Client: The target is a Phycisphaerae protein containing a pyridoxamine 5'-phosphate oxidase N-terminal domain: MSRHFGGSAELESRTELTKRLKTFFDRQRLAVLSTQKRNRPYASLVAFAVTDDFKSFVFATPRTTRKYANIMASSRAALLIDNRSNRASDFRKAMAVTAVGTVRELRKSPRNRLIRLYTDKHSHLKDFVKSPTCAVMCLEAETLHIVDRFQHVIELHLDR

The starting antibody Fv, with heavy (HC) and light (LC) chains each numbered sequentially, is: VH: QVQLVQSGAEVKKPGSSVKVSCKASGGLFITYVISWVRQAPGQGLEWMGGILPIRDKINYAQKFQGRVTITADESTSTAYMELSSLRSEDTAVYYCARYTTTDYAFEFWGQGTLVTVSS VL: DIVMTQSPDSLAVSLGERATINCKSSQSLEWDDDDEYAVAWYQQKPGQPPKLLIYWVDNRASGVPDRFSGSGSGTDFTLTISSLQAEDVAVYYCQQFLNGKFTFGQGTKVEIK

Modelled complex:
């Protein structure tokens, strides 16, 4: 079941899309974080975790990074997650999701539920997350832009 | 926009069962917890249980364990609550309500379903 | 089960005056030694479903007037209406979530004195 533009395909139910997104997010570990400051864009890699409702995307960064400085200057950001294998079949099978929203820094608590979500997915990063030089951040997503199959685009608006 | 629409009022005899529906629109149905909260006349709110379909997770309040069954039909975006072995003290308004695992608070409520249990 | 006990059961307050409702839990509501408490407050008028006012102790829900605020930690939580308005006449409930389960306080009726 899929959605598209530029060709015909059977309609995917909202439940089927939601399950497919869940599986996708569970399997992917890295995202491209897009930030900007004074209209100067910057892209970088982060490990991510996401809540079951797809509203909160958690990532971590040293406070000394350009991505952190950009977020402090302007909290609007995006996370791009994909499953590309860099093969020709990606044009038919690969999926990418862009989460667009606003980033906030999470309070430093060793038992914060969003931080726990992150460290449960990335257990090898527990010491990094504990370091006082590390900021743990949450992108509160407003929309998801899903591209699957070449040029097939879905826009999913999330409830507040 | 999120809406929760419940089935209509019911009159039941003691010992029977009632099944109340809650149709959700807006949002991603299977990612939300649909809970059931009842309120007897002149009394407070009482949480009965909830279901999170994406994880196949169901929790029941201890008081209702064994008498309540909560289910969801993903294809119709509808949750159900069935209460068996009805007694007169089960006369109440039954609400469905929705929360997320980030807020743990019921922002959206159905209109309520009055269930009257009488001989 | 965690018991949530509200006080007072009813409260009469003059228009424009402060109303304070307390809610006490039978055990700490802290999440695994975090500084986080899943505590919410609701307003309910006759014939209507409850309306969310406050979640996570002190966050106002969308569209809720600034006169409503929440506070607390551990076992003790408070809802404050800084300047009572006529439309605030209602029953108010606190609610906790811990370990997969919710409980509500018994309710506090607020009236105009």
């Amino acid at each position: 079941m899929s959605r598209h533009f530029g060709g015909s395909a059977e309609l995917e139910s909202r439940t089927e899309l939601t399950k497919r997104l869940k599986t996708f997010f569970d399997r992917q570990r890295l995202a491209v974080l897009s930030t900007q400051k004074r209209n100067r864009p910057y892209a970088s890699l982060v490990a991510f975790a996401v809540t079951d409702d797809f509203k909160s995307f958690v990532f971590a960064t040293p406070r000394t990074t350009r991505k952190y400085a950009n977020i402090m200057a302007s909290s609007r950001a995006a996370l791009l997650i994909d499953n590309r294998s860099n093969r020709a079949s990606d044009f038919r099978k690969a999926m990418a999701v862009t989460a667009v929203g606003t980033v906030r820094e999470l309070r430093k608590s060793p038992r914060n539920r969003l931080i726990r979500l992150y460290t449960d997915k990335h257990s090898h990063l527990k010491d990094f997350v504990k370091s006082p030089t590390c900021a743990v951040m949450c992108l509160e997503a407003e929309t998801l832009h899903i591209v699957d199959r070449f040029q097939h685009v879905i826009e999913l608006h999330l409830d507040r | 926009q999120v809406q929760l629409v419940q089935s209509g009022a019911e009159v039941k005899k003691p010992g029977s069962s009632v099944k109340v529906s809650c149709k959700a629109s807006g949002g991603l149905f299977i990612t939300y917890v649909i809970s059931w909260v009842r309120q007897a006349p002149g009394q407070g709110l009482e949480w009965m249980g909830g279901i999170l379909p994406i994880r196949d997770k169901i929790n029941y309040a201890q008081k209702f364990q064994g008498r309540v069954t909560i289910t969801a039909d993903e294809s119709t975006s509808t949750a159900y609550m069935e209460l068996s072995s009805l007694r007169s003290e089960d006369t109440a308004v039954y609400y469905c309500a929705r929360y997320t695992t980030t807020d743990y608070a019921f922002e959206f409520w159905g209109q309520g379903t009055l269930v009257t249990v009488s001989s | 089960d965690i018991v949530m006990t509200q006080s007072p059961d009813s409260l009469a307050v003059s228009l424009g005056e402060r109303a304070t409702i307390n809610c006490k839990s039978s055990q700490s509501l802290e999440w695994d030694d975090d500084d986080e408490y899943a505590v919410a407050w609701y307003q309910q008028k006759p014939g209507q479903p409850p309306k969310l006012l406050i979640y996570w102790v002190d966050n106002r829900a969308s569209g809720v007037p600034d006169r409503f605020s929440g506070s607390g930690s551990g076992t003790d939580f408070t809802l404050t209406i800084s300047s009572l308005q006529a439309e605030d006449v209602a029953v108010y409930y606190c609610q906790q979530f811990l370990n997969g389960k919710f409980t509500f306080g018994q309710g506090t009726k607020v009236e105009i004195k």

Consultant: All structures and binding outcomes here are computed rather than measured.

Client: The first trial combines HC G27T, I54F and E107W with LC D34E. Is it likely to gain or lose affinity?

Consultant: Likely to lose it, so the starting design remains the running best. Originally, HC G27 hydrogen-bonds through its backbone to target D159, HC I54 rests against target K22, and HC E107 grazes target R160. LC D34 forms a salt bridge with target R116. The variant has no reliable pose, leaving the cause open.

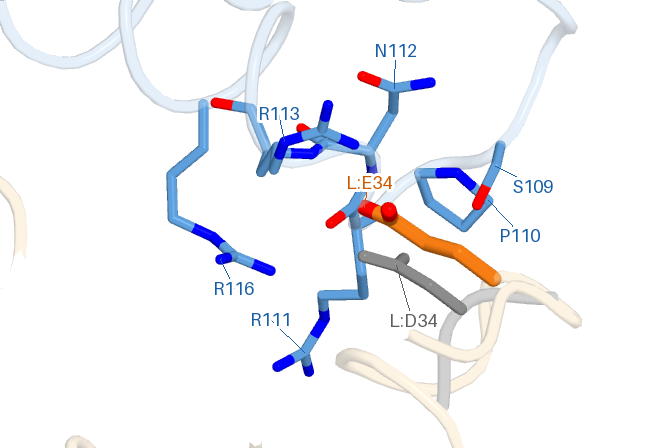
LC D34E overlaid on the earlier pose near target S109, N112 and R116, with the old side chain gray, the new orange and target residues blue. Here and below, any dashes link polar atoms that lie close in one sampled model; the discussion ignores those that don't recur across predictions.

Client: Are HC G26S, G27R and T31Y expected to increase affinity?

Consultant: No, a decrease is expected. In CDR-H1, G26 and G27 lie by target D159, while T31 packs against target D52 and D53. All three side chains grow, so crowding is plausible, but the model cannot place this variant confidently.

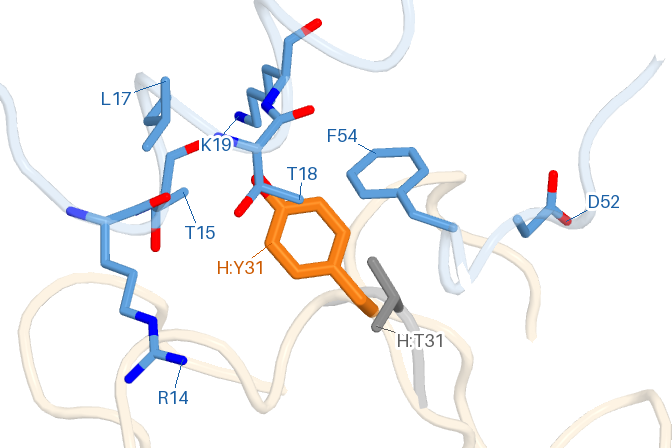
HC T31Y overlaid on the earlier pose near target T18, D52 and F54.

Client: Is binding preserved with HC T100I?

Consultant: Preserved and improved, by prediction, making this the running best. In CDR-H3, threonine only brushes target D53 and K55, whereas isoleucine packs against target D52 and D53. Its larger nonpolar side chain probably fits that loop more snugly. HC Y32 also gains a hydrogen bond to target D53, though HC E74 loses one to target T15.

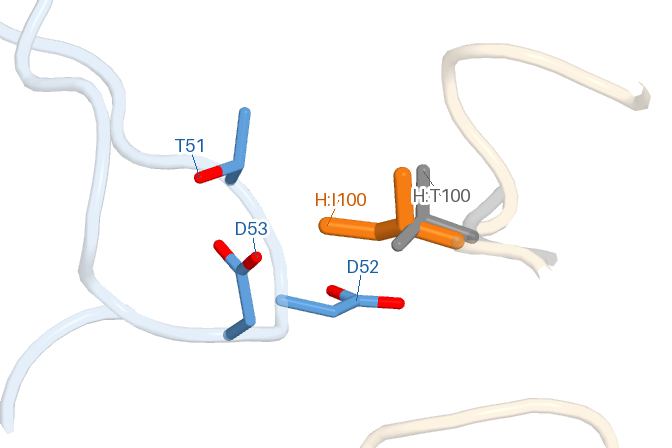
HC T100I beside target T51, D52 and D53, with the old binder overlaid on the new pose.

Client: Is the effect of HC L28P and T102I with LC D34E positive, negative or null?

Consultant: Strongly negative in the prediction, with no trustworthy pose. Beforehand, HC L28 nestles among target R14, T18, F54 and L156, HC T102 touches target L117, and LC D34 pairs with target R116. Proline could cost that packing and constrain CDR-H1, but its effect isn't isolated.

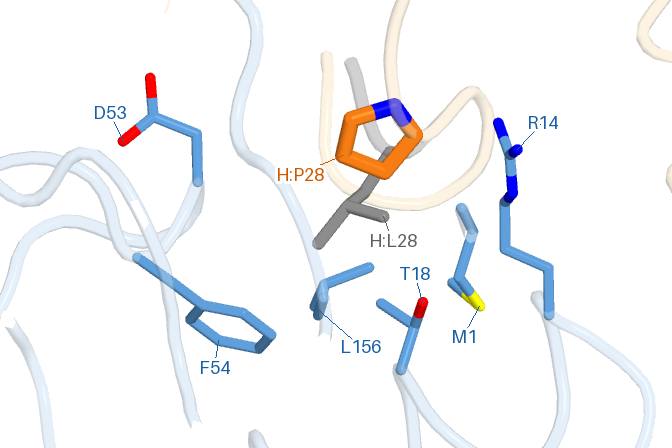
HC L28P overlaid on the earlier pose near target R14, T18, F54 and L156.

Client: Quick check on HC G27T and T31V with LC D33E: gain, loss or wash?

Consultant: A predicted gain, and all three carry forward. HC T27 turns a glancing contact with target D159 into backbone and side-chain hydrogen bonds, which may explain the benefit. HC V31 packs against target D52 and D53 as threonine did, and LC residue 33 makes no lasting contact either way. G27T also appears in the first trial, so its companions evidently matter.

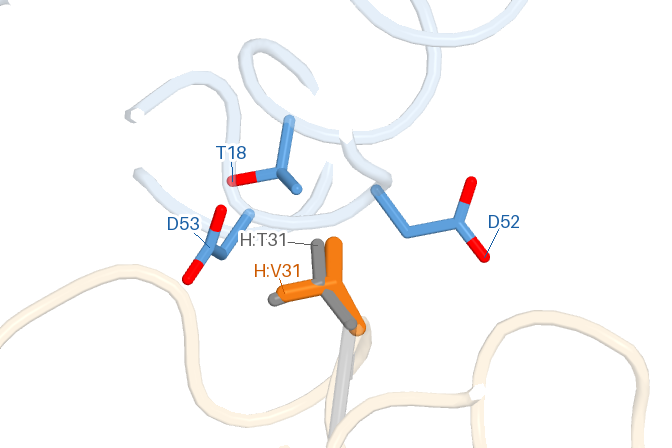
HC T31V beside target T18, D52 and D53.

Client: How would you sum up HC Y32F with LC D35Y and V57I?

Consultant: A steep predicted decline. In the running best, HC Y32 hydrogen-bonds to target D53, and LC V57 packs against target R111. LC D35, in CDR-L1, holds that arginine by a salt bridge and a backbone hydrogen bond. Tyrosine cannot supply the charge, a possible cause, though no dependable pose emerges.

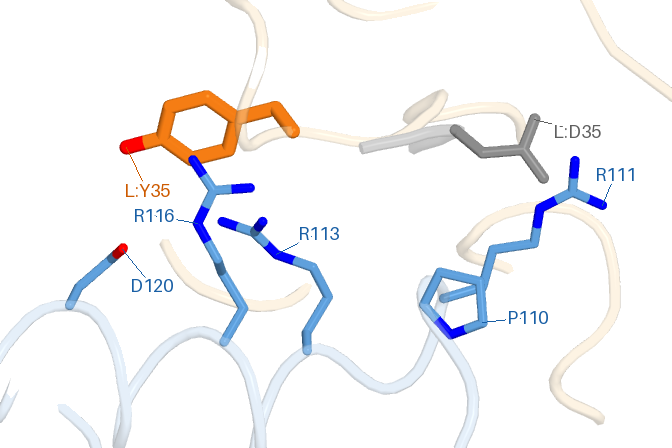
LC D35Y overlaid on the earlier pose near target P110, R111 and R113.

Client: Are HC L28E and R55M with LC E36T likely to gain or lose affinity?

Consultant: Likely to lose a great deal, and the pose becomes uncertain. The mutations remove HC R55's positive charge near target K22 and LC E36's salt bridges to target R113 and R116. They also put an acid where HC L28 packs against target T18, D53 and F54, plausibly a poor home for negative charge.

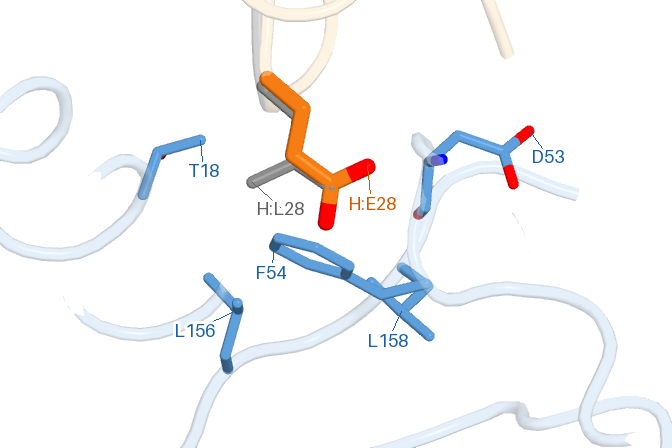
HC L28E overlaid on the earlier pose near target T18, D53 and F54.

Client: Should HC I58T with LC D34Q increase affinity?

Consultant: No, little change is expected, and neither is kept. HC residue 58, in CDR-H2, has no stable target contact before or after. LC Q34 gives up the salt bridge to target R116 and only skims target P110 and R116.

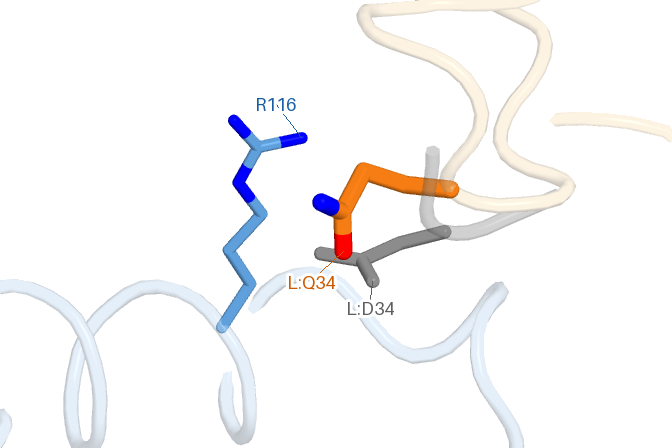
LC D34Q beside target R116.

Client: Is binding preserved with LC D34Q alone?

Consultant: Yes, essentially preserved in the prediction, and the running best stands. The bridge to target R116 disappears again, as does one between LC D58 and target R111. These pairs seem dispensable here, perhaps because other acids remain nearby.

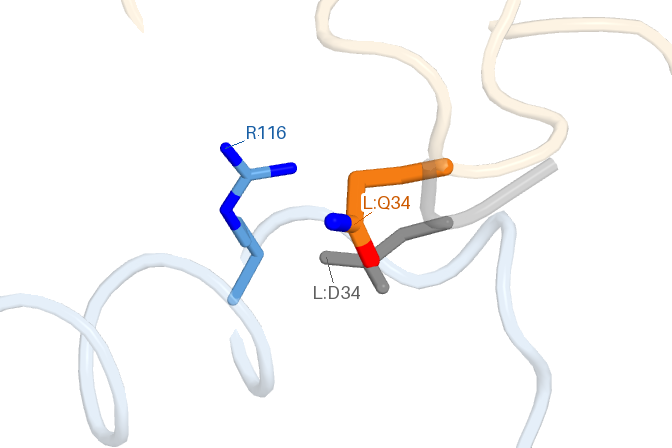
LC D34Q as a single mutation, beside target R116.

Client: Are HC Y32R and I100R with LC Y37K positive, negative or null?

Consultant: Sharply negative, as modelled. HC Y32 and I100 normally pack against target D53, and LC Y37 against target R111. Arginines might seem suited to an acidic loop, but may sacrifice a close fit, while lysine could repel target R111. Without a credible pose, both explanations are tentative.

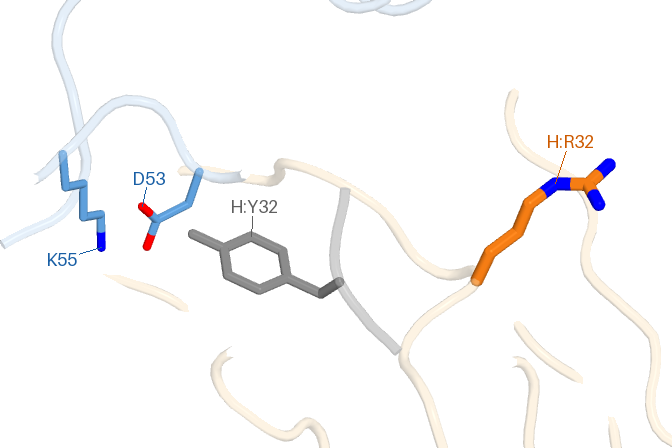
HC Y32R overlaid on the earlier pose near target D53 and K55.

Client: LC D32Y with E36A: gain, loss or wash?

Consultant: A computed gain, giving a new running best. Both CDR-L1 acids lose salt bridges to target R116, and residue 36 also loses one to target R113. LC Y32 makes no steady contact and LC A36 only light ones. However, target R113 now forms a salt bridge with HC D103 and packs against LC Y55. Its change of partners may outweigh the losses.

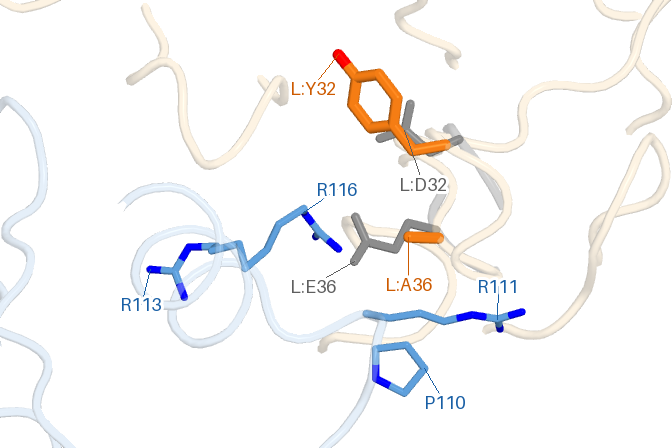
LC E36A and D32Y near target P110, R111, R113 and R116.

Client: In brief, what follows from HC I100F and T102S with LC D35V?

Consultant: A large predicted decline, with no convincing pose. Phenylalanine may be too bulky where HC I100 meets target D52 and D53. Serine removes a methyl from HC T102, which packs against target R113, and valine cannot keep LC D35's salt bridge to target R111. Any of these could contribute.

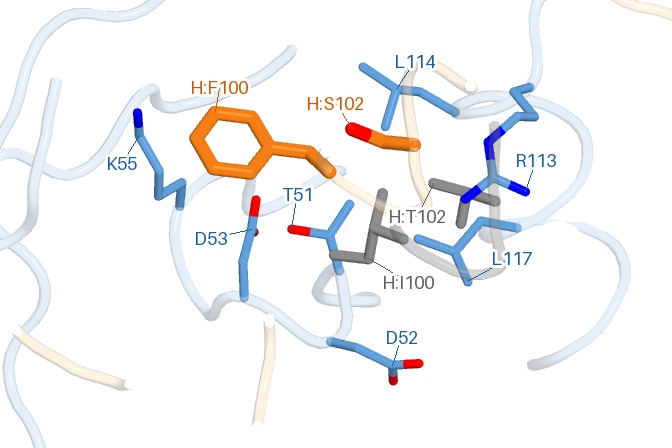
HC I100F and T102S near target D52, D53, R113 and L117.

Client: Are HC L28I and I54L likely to gain or lose affinity?

Consultant: Likely to lose it. In CDR-H2, L54 keeps isoleucine's contacts with target K19 and K22. HC I28, however, retains only target T18, losing D53 and F54, and neighboring HC T27 loses its backbone bond to target D159. That suggests leucine's shape matters at position 28, beyond being hydrophobic.

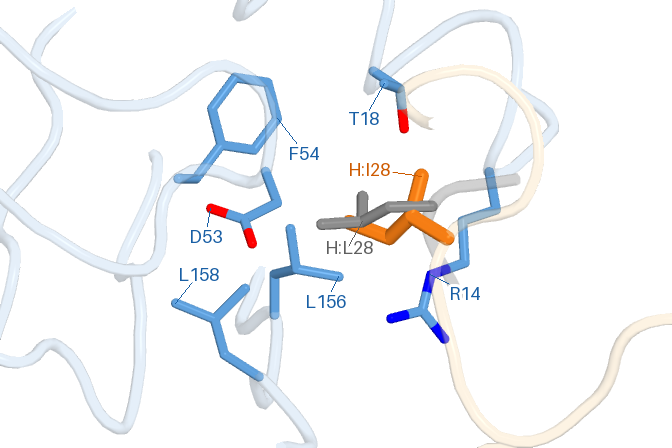
HC L28I near target T18, D53 and F54.

Client: Is an affinity increase expected from HC G26S and I34M with LC D34Q and G100N?

Consultant: Yes, an increase is expected, and all four join the running best. HC residue 26 still grazes target D159, LC residue 34 stays peripheral, and the other two make no steady contact. Elsewhere, HC V2 gains packing against target D159 and LC D58 pairs with target R107. The mutated residues' own contacts don't explain the result.

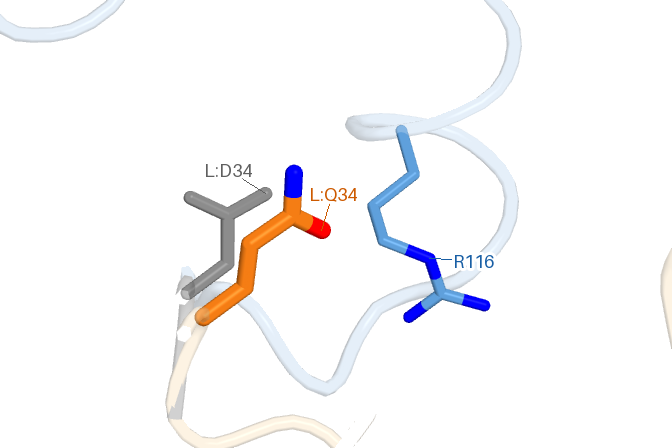
LC D34Q near target R116.

Client: Does binding survive HC L28W and T101Y with LC D35E?

Consultant: No, it is predicted to fall substantially, with no settled pose. Tryptophan may overfill HC L28's site at target T18, D53 and F54. Tyrosine could disrupt HC T101's hydrogen bond to target D52. LC E35 keeps the charge facing target R111, but its extra length may misplace it.

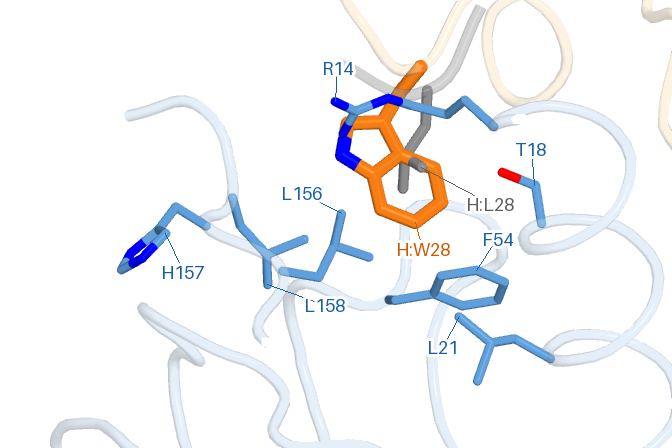
HC L28W near target T18, F54 and L156.

Client: Is HC Y32F with LC Y55L and N59F positive, negative or null?

Consultant: Positive by prediction, so all three are kept. In CDR-L2, F59 trades hydrogen bonds to target R107 and R111 for packing against R107, R111 and N112, and aromatic rings often sit well against arginine. LC L55, in the framework, loses a hydrogen bond to target R113 but still packs there. HC F32 keeps its packing against target D53. Tyrosine's hydrogen bond there is already absent, so the hydroxyl probably costs little, despite Y32F's presence in the sixth trial.

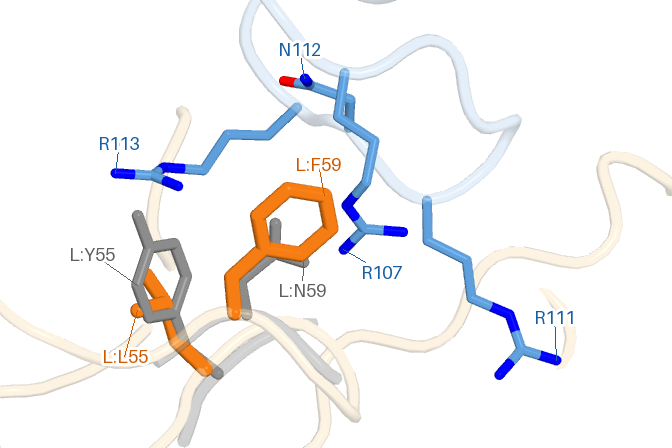
LC N59F and Y55L beside target R107, R111, N112 and R113.

Client: HC S26K and E107W with LC W56Q: gain, loss or wash?

Consultant: A heavy predicted loss, without a reliable pose. Before mutation, HC S26 only brushes target D159 and HC E107 has no steady contact, while LC W56 packs against target R113 and R116. Losing that broad ring is a plausible cause, though E107W also appears in the unfavorable first trial.

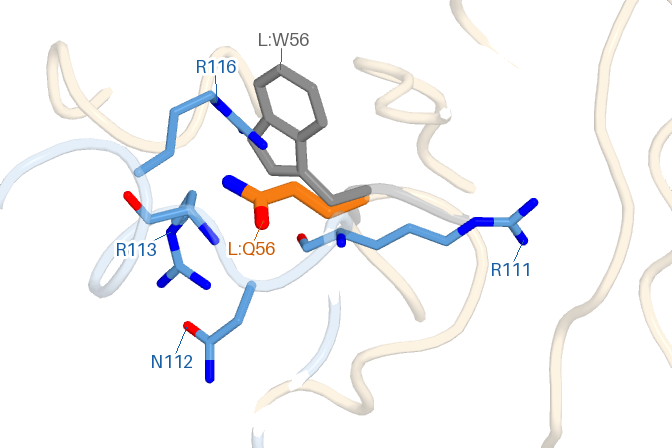
LC W56Q overlaid on the earlier pose near target R113 and R116.

Client: Which design is best overall?

Consultant: The one from trial 16, predicted to bind far better than the start, with a confident interface. It carries HC G26S, G27T, T31V, Y32F, I34M and T100I, plus LC D32Y, D33E, D34Q, E36A, Y55L, N59F and G100N: VH: QVQLVQSGAEVKKPGSSVKVSCKASSTLFIVFVMSWVRQAPGQGLEWMGGILPIRDKINYAQKFQGRVTITADESTSTAYMELSSLRSEDTAVYYCARYITTDYAFEFWGQGTLVTVSS VL: DIVMTQSPDSLAVSLGERATINCKSSQSLEWYEQDAYAVAWYQQKPGQPPKLLILWVDFRASGVPDRFSGSGSGTDFTLTISSLQAEDVAVYYCQQFLNNKFTFGQGTKVEIK

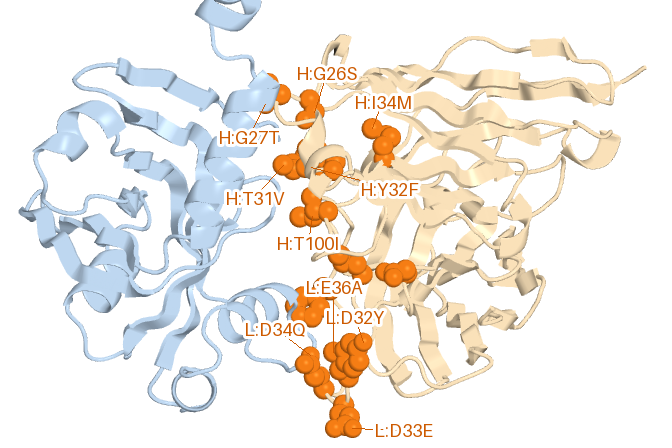
The final complex, with the target pale blue, the binder pale orange and side chains differing from the start as orange spheres.

Client: What does this target want from a binder?

Consultant: The predictions favor close packing around its charged residues, with a few well-placed polar partners. That means leucine at HC 28 against target T18 and F54, and compact hydrophobic side chains at HC 30 and 54 along the same helix. The target's D52–D53 loop suits HC V31, F32 and I100, with a hydrogen bond from HC T101. HC T27's backbone holds target D159.

For the target's arginines, they favor ring or hydrophobic packing from LC Y37, L55, W56 and F59. Acids suit LC 35 for target R111, LC 58 for target R107 and HC 103 for target R113, but appear unnecessary at LC 32, 34 and 36.

They disfavor replacing HC L28 or LC D35, putting arginine or phenylalanine at HC 100, and removing the rings at LC 37 or 56. Those warnings come from combined mutations, so each remains an inference.